A helical minibinder against a heavy-metal-associated domain

A phenylalanine stands out at this site, lying beside a proline between the cysteines of a Cys-Pro-Phe-Cys motif. The target was a bacterial heavy-metal-associated domain-containing protein, and the binder had 79 residues in three helices. All structures and effects described here were computed, and none was confirmed by experiment.

Target sequence: MVLTPAIAAAAPTVYEVRVDGLACPFCAYGIEKSLSAVEGVKKVEVDIASGLVTVTTADGASIGEPAIRQAVKDAGFAVRSIKTSNP

Starting binder: SPSEEEIIKKAREIAADYQEEAERILKEKGKTEEGKREIRKLYEKYKKLMEEVLKDLPEDKRKEILDRSEEYLEKFLAQ

Predicted starting complex, target first:
Amino acid sequence: MVLTPAIAAAAPTVYEVRVDGLACPFCAYGIEKSLSAVEGVKKVEVDIASGLVTVTTADGASIGEPAIRQAVKDAGFAVRSIKTSNP
Amino acid sequence: SPSEEEIIKKAREIAADYQEEAERILKEKGKTEEGKREIRKLYEKYKKLMEEVLKDLPEDKRKEILDRSEEYLEKFLAQ
């Protein structure tokens, strides 16, 4: 019998991305747009005051940190750290 | 006429110049009232440059970029 597919890992992943020295509103928009274009990204929130970028994936999406680093690099910045918010 | 990719590349170059100047202002003056005033003045200068670079984008995309960027400026200055 097939298990009820409580597709157990079909939950979003939240990445907390730190970007140093973010002072440019145009750059914040660029980061937001670059990350939003990554397949599997559902929501991007940029807190320009702190340099925290929060990336929420669609349920079950597998994005991985390399894609996030590349999208931020494409926007002209480097990632200081990435933390997954699913303890 | 430039492609959207070329327009965005130029916009990034302008944004990088802004970022460098803003860092200098913040290092010298911090987020004091004088520093914030200088940042706002810098933003207005670069908004004009950005408007020129973005003029060949569809109006919806240009408006989105400019409106969202201004929202980020106000959040940056609110601290």

In the starting model, the target's Pro25 and Phe26 lay against binder residues from all three helices. The first helix also met the target loop from Gly21 to Cys24, while the third ran past the target's Tyr29 and Glu32 toward Ile48 and Ala49. Each mutant was compared with the parent, meaning the best design up to that point. All changes were in the binder.

With p.Gln79Arg, the predicted complex seemed much more loosely bound. The binder's C-terminal residue rested on the target's Ala49 as either glutamine or arginine, but elsewhere the binder's Arg12 lost its hydrogen bond to the backbone of target Asp74. The local contacts did not explain so large an effect.

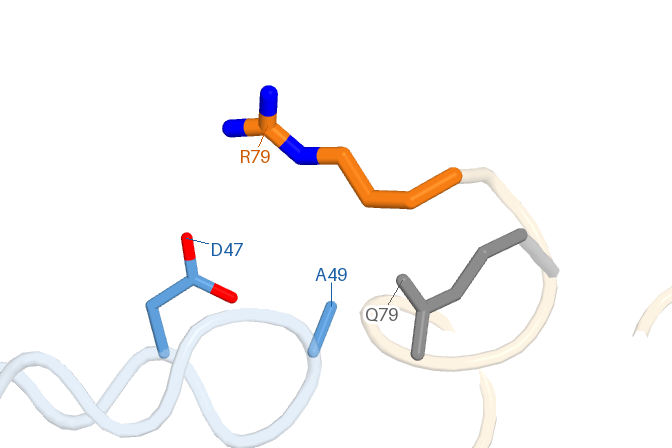
The p.Gln79Arg change near target Asp47 and Ala49, with the old side chain gray, the new one orange and target residues blue. The close-ups each come from a single predicted structure, whose polar contacts are dashed; the text follows the consensus of the predictions, so the two can differ.

Introducing p.Arg12His greatly loosened the modelled grip on the target. From the first helix, arginine had reached the backbone of target Asp74, whereas histidine made no lasting contact, probably because it was too short. The binder's Gln19 also lost its hydrogen bond to the backbone of target Cys24.

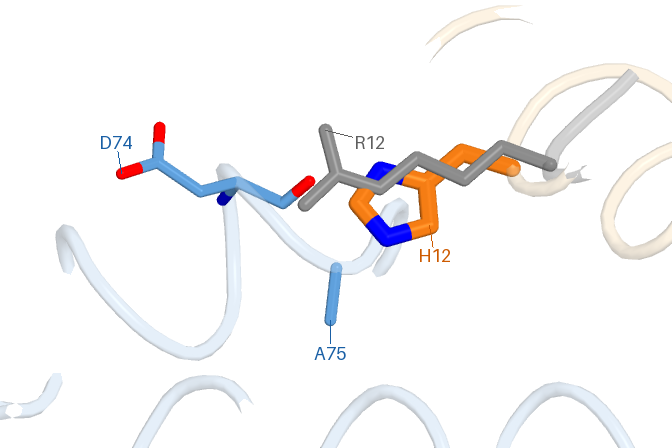
Position 12 in p.Arg12His, with target Asp74 and Ala75.

Predicted binding after p.Tyr43Ile was far worse than the parent's. This tyrosine in the second helix had lain against the target's Pro25 and Phe26, and with isoleucine the binder could not be placed reliably. A broad aromatic face presumably covered those rings better than a short, branched side chain.

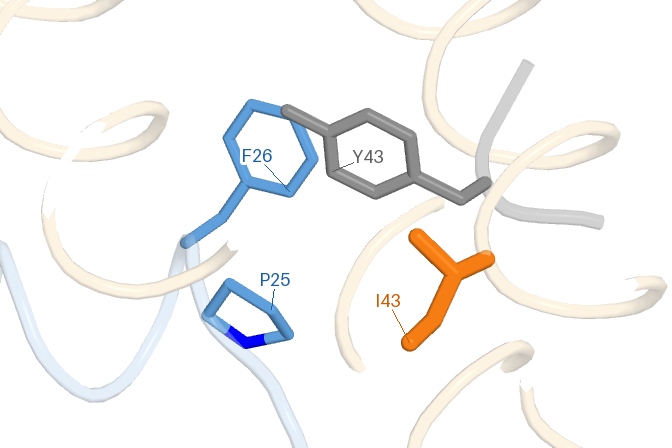
The p.Tyr43Ile change beside target Pro25 and Phe26.

The computed effect of p.Glu64Ser was strongly unfavorable. Glutamate, in the third helix, had both leaned on the target's Tyr29 and hydrogen-bonded to it. The mutant gave no dependable binding mode, and I suspect serine, though polar, lacked the reach for either role.

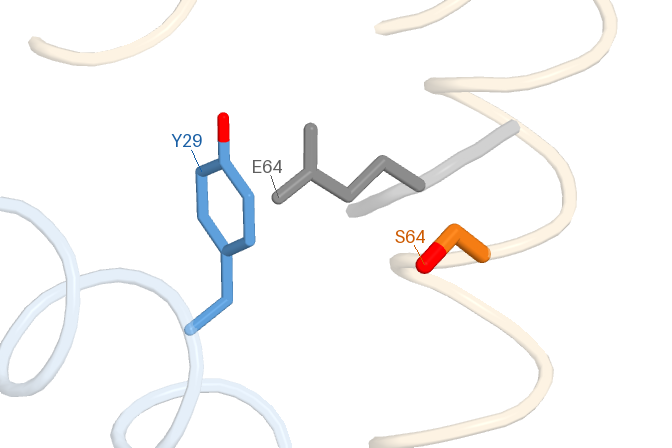
The p.Glu64Ser change beside target Tyr29.

Carrying p.Ala22Ser, the binder was predicted to bind worse than the parent. Alanine in the first helix had only grazed the target's Ala23, and serine held no consistent contact. Nearby, the binder's Gln19 lost its packing on Ala23 and its hydrogen bonds to the Ala23 and Cys24 backbone, so the hydroxyl may have disturbed the fit against this loop.

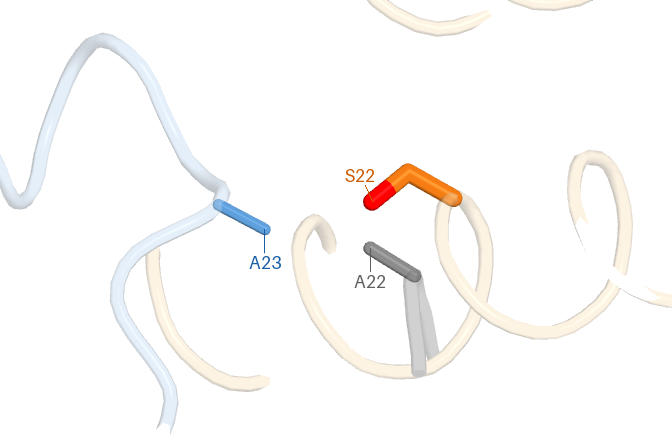
Binder position 22 in p.Ala22Ser, with target Ala23.

With p.Tyr72Asn, the modelled complex seemed far less tightly bound. From the third helix, tyrosine had spanned the target's Pro25, Ala28, Tyr29, Val46 and Ile48 and hydrogen-bonded to Glu32. Asparagine left the binder's placement uncertain, plausibly because a small amide could not fill that largely nonpolar patch.

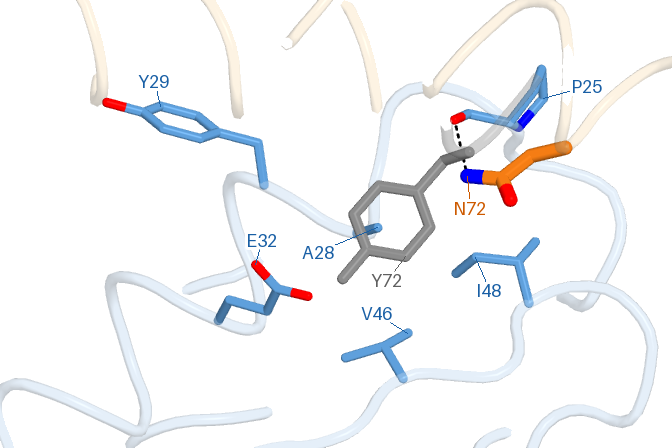
The p.Tyr72Asn change among target Pro25, Ala28, Tyr29, Glu32, Val46 and Ile48.

Putting p.Leu73Asn into the parent improved its predicted grip. Leucine and asparagine both touched the target's Pro25 from the third helix, and no new hydrogen bond to the target appeared, so the contacts left the gain unexplained. This mutant became the parent.

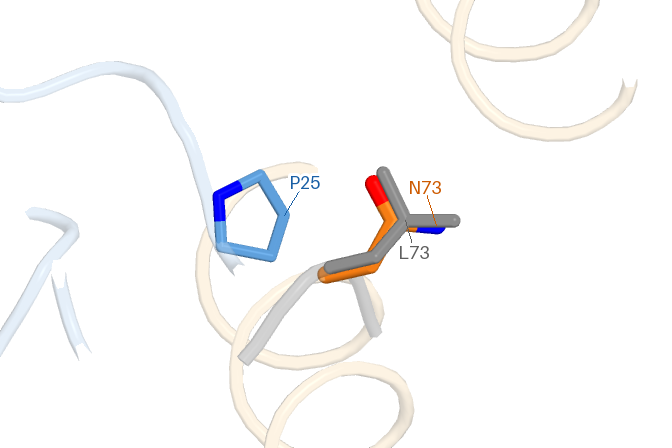
The p.Leu73Asn change next to target Pro25.

Binding after p.Gln19Met was computed to be much worse than the parent's. Glutamine in the first helix had hydrogen-bonded to the backbone of target Gly21, Ala23 and Cys24, while packing on Ala23, Cys24 and Phe77. The mutant docked differently, with methionine against the target's Pro25, Phe26, Tyr29 and Ile48. I inferred that the amide had helped fix the binder's orientation.

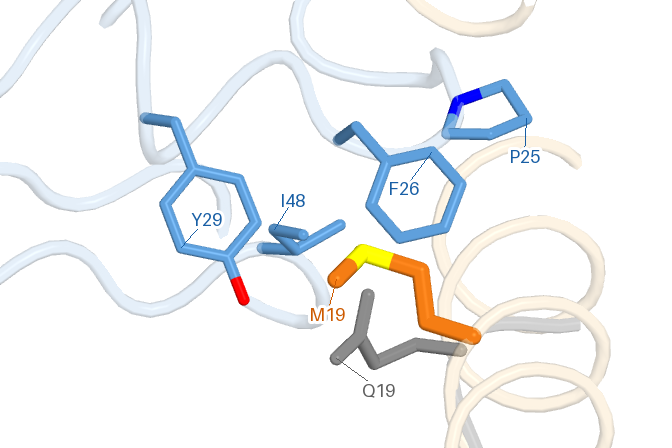
The p.Gln19Met change with target Pro25, Phe26, Tyr29 and Ile48, the old binder superposed on the new pose.

The predicted effect of p.Ser69Gly was unfavorable. Serine in the third helix had sat against the target's Pro25 and Phe26, which glycine scarcely reached. Binder Gln19 picked up target Leu22 and binder Ala22 settled on target Ala23, but binder Tyr46 left Phe26. Glycine probably left a gap, and may also have made the helix less stable.

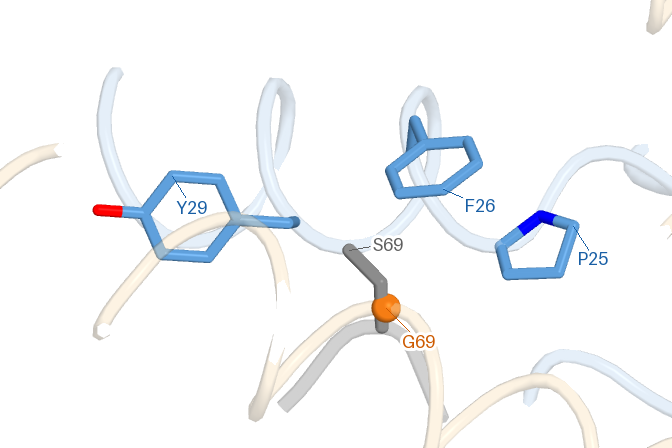
The p.Ser69Gly change near target Pro25, Phe26 and Tyr29.

Carrying p.Tyr72Asn, now alongside Asn73, the binder was predicted to bind far worse than the parent. Again no reliable complex emerged once the ring and its hydrogen bond to target Glu32 were gone, so the dependence on tyrosine held in both backgrounds.

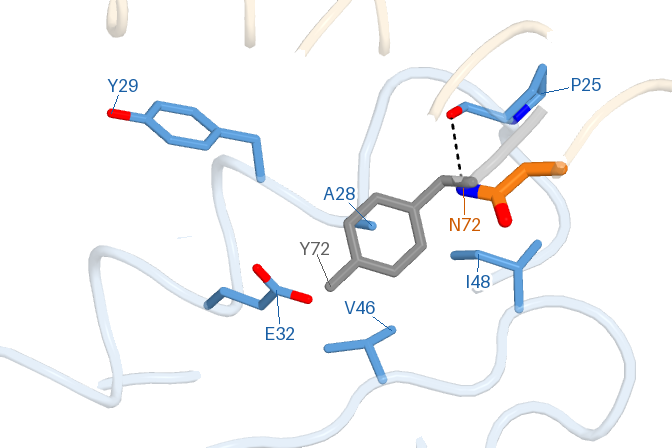
The p.Tyr72Asn change in the Asn73 background, with target Pro25, Ala28, Tyr29, Glu32, Val46 and Ile48.

With p.Ser69Asp, the computed complex seemed much looser. Where serine had fitted against the target's Pro25 and Phe26, aspartate yielded no trustworthy arrangement. Burying a carboxylate against nonpolar rings is costly, and together with the glycine result this suggested a need for a small, neutral side chain.

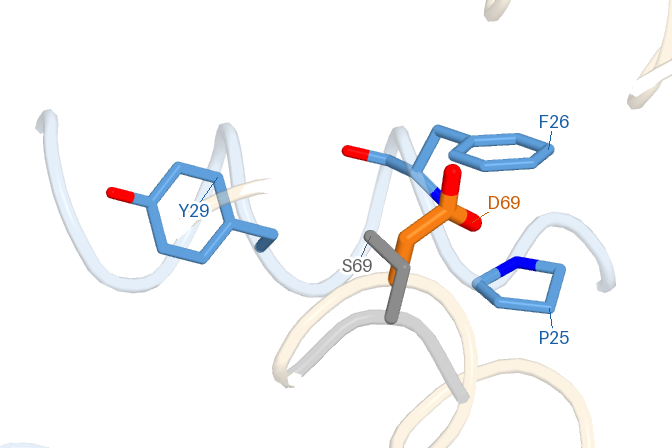
The p.Ser69Asp mutant overlaid on the parent's pose, with target Pro25, Phe26 and Tyr29.

Adding p.Tyr18Trp sharply weakened the predicted grip. From the first helix, tryptophan touched the target's Cys24, Pro25 and Phe26 just as tyrosine had. However, binder Tyr43 and Tyr46 came off Phe26, and binder Phe76 came off target Ala23. The larger ring apparently kept its own contacts at the expense of others.

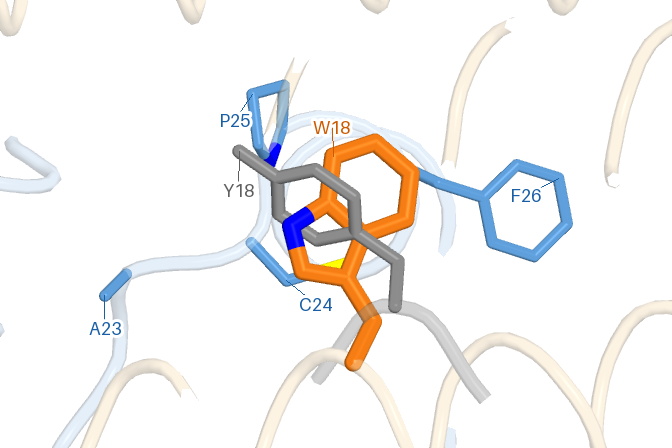
The p.Tyr18Trp change beside target Ala23, Cys24, Pro25 and Phe26.

Modelled binding after p.Lys75Ala was far poorer than the parent's. This lysine in the third helix had merely brushed the target's Ile48 and Ala49, yet with alanine the binder found no convincing position. Such light contacts did not account for the loss.

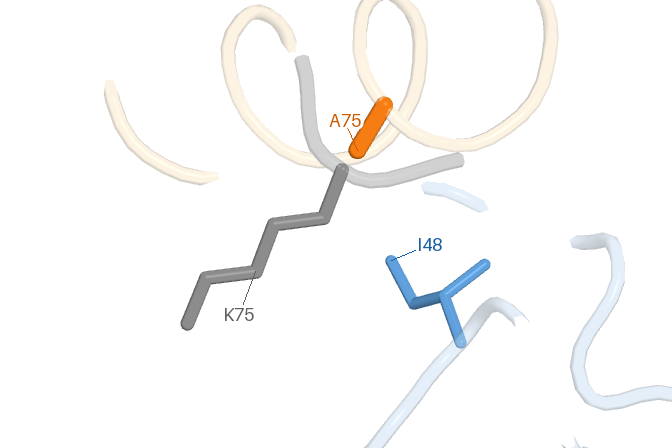
The p.Lys75Ala change near target Ile48.

The effect of p.Glu64Phe was predicted to be highly unfavorable. In this parent, glutamate formed a salt bridge with the target's Lys33 besides its packing and hydrogen bond with Tyr29. Phenylalanine, like serine earlier, left the docking unresolved, suggesting that bulk could not substitute for a carboxylate on a sufficiently long side chain.

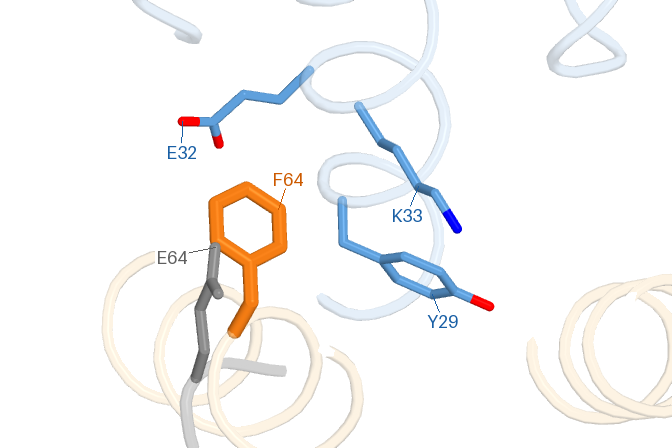
The p.Glu64Phe change with target Tyr29, Glu32 and Lys33.

Carrying p.Gln19Asn, the binder was predicted to bind better than the parent. Asparagine kept the hydrogen bonds to the backbone of target Gly21, Ala23 and Cys24 and the existing packing, and also touched Cys27. Binder Ala22, Glu23 and Phe76 gained contact with target Ala23, Gly21 and Ala49, respectively, while binder Tyr46, Tyr72 and Phe76 gave up Phe26, Ile48 and Ala23. The shorter amide may have drawn the first helix closer to the loop. The change was carried forward.

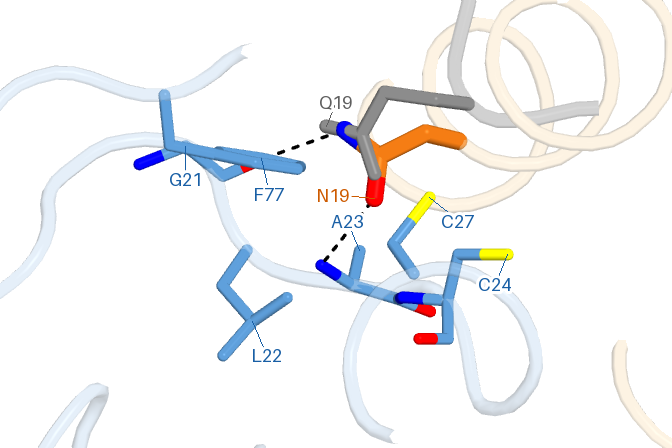
The p.Gln19Asn change with target Gly21, Leu22, Ala23, Cys24, Cys27 and Phe77.

With p.Tyr72Trp, the predicted complex seemed much more weakly held. Tyrosine had still covered the target's Pro25, Ala28, Tyr29 and Val46 and hydrogen-bonded to Glu32, but tryptophan gave no well-defined complex. Since asparagine had also fared badly, the position probably required both the size of tyrosine and its hydroxyl.

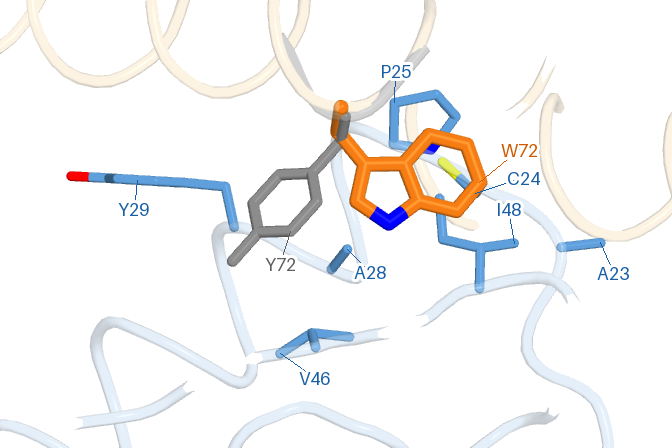
The p.Tyr72Trp mutant superposed on the parent's pose, with target residues including Pro25, Ala28, Tyr29, Val46 and Ile48.

Grafting p.Ile39Tyr onto the parent tightened its predicted grip. Isoleucine in the second helix had made no sustained contact, whereas tyrosine packed on the target's Pro25 and hydrogen-bonded to the backbone of Ala23. Binder Ala22, Leu26 and Ile65 also gained contact with target Cys24, Ala23 and Phe26, respectively. The longer, hydroxyl-tipped side chain seemed to bridge a gap, and it was kept.

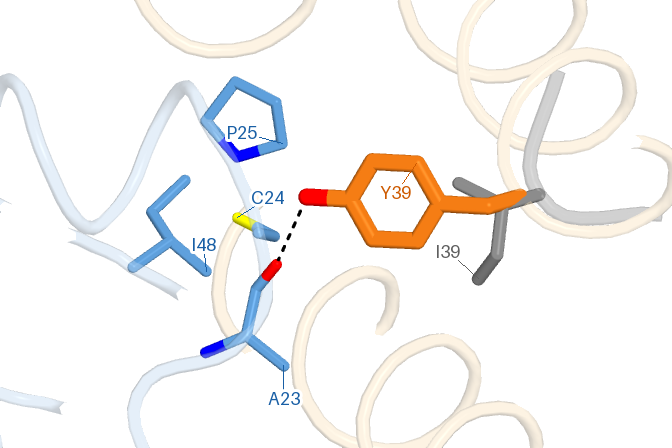
The p.Ile39Tyr change with target Ala23, Cys24, Pro25 and Ile48.

The best design overall was p.Asn19-bearing and combined the retained changes as p.Gln19Asn + p.Ile39Tyr + p.Leu73Asn. It was predicted to bind far better than the starting binder, with a confidently modelled interface.

Final binder: SPSEEEIIKKAREIAADYNEEAERILKEKGKTEEGKREYRKLYEKYKKLMEEVLKDLPEDKRKEILDRSEEYNEKFLAQ

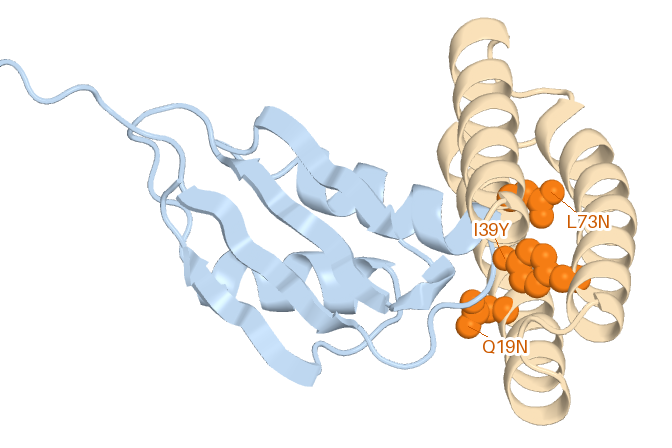
The whole final complex, with the target pale blue, the binder pale orange and side chains differing from the start as orange spheres.

The predictions favored enclosing the target's Pro25 and Phe26 with tyrosines at binder positions 18, 39, 43 and 72, and a small, neutral serine at 69. The target loop from Gly21 to Cys24 was best served by hydrogen bonds to its backbone, from a short amide at binder position 19 and from Tyr39, with alanine preferred to serine at 22. Around that core, the models favored binder Glu64 against target Tyr29 and Lys33, binder Tyr72 bonded to target Glu32, and the long reach of binder Arg12 to the Asp74 backbone. They also preferred Asn73, Lys75 and Gln79 in the binder, for less clear reasons, although in the final model Lys75 hydrogen-bonded to the backbone of target Val46 and Gln79 to target Asp47.

By the same predictions, a binder should avoid tryptophan at 18 or 72, smaller replacements for the tyrosines at 43 and 72, glycine or a negative charge at 69, and nonpolar substitutes for the amide at 19 or the carboxylate at 64.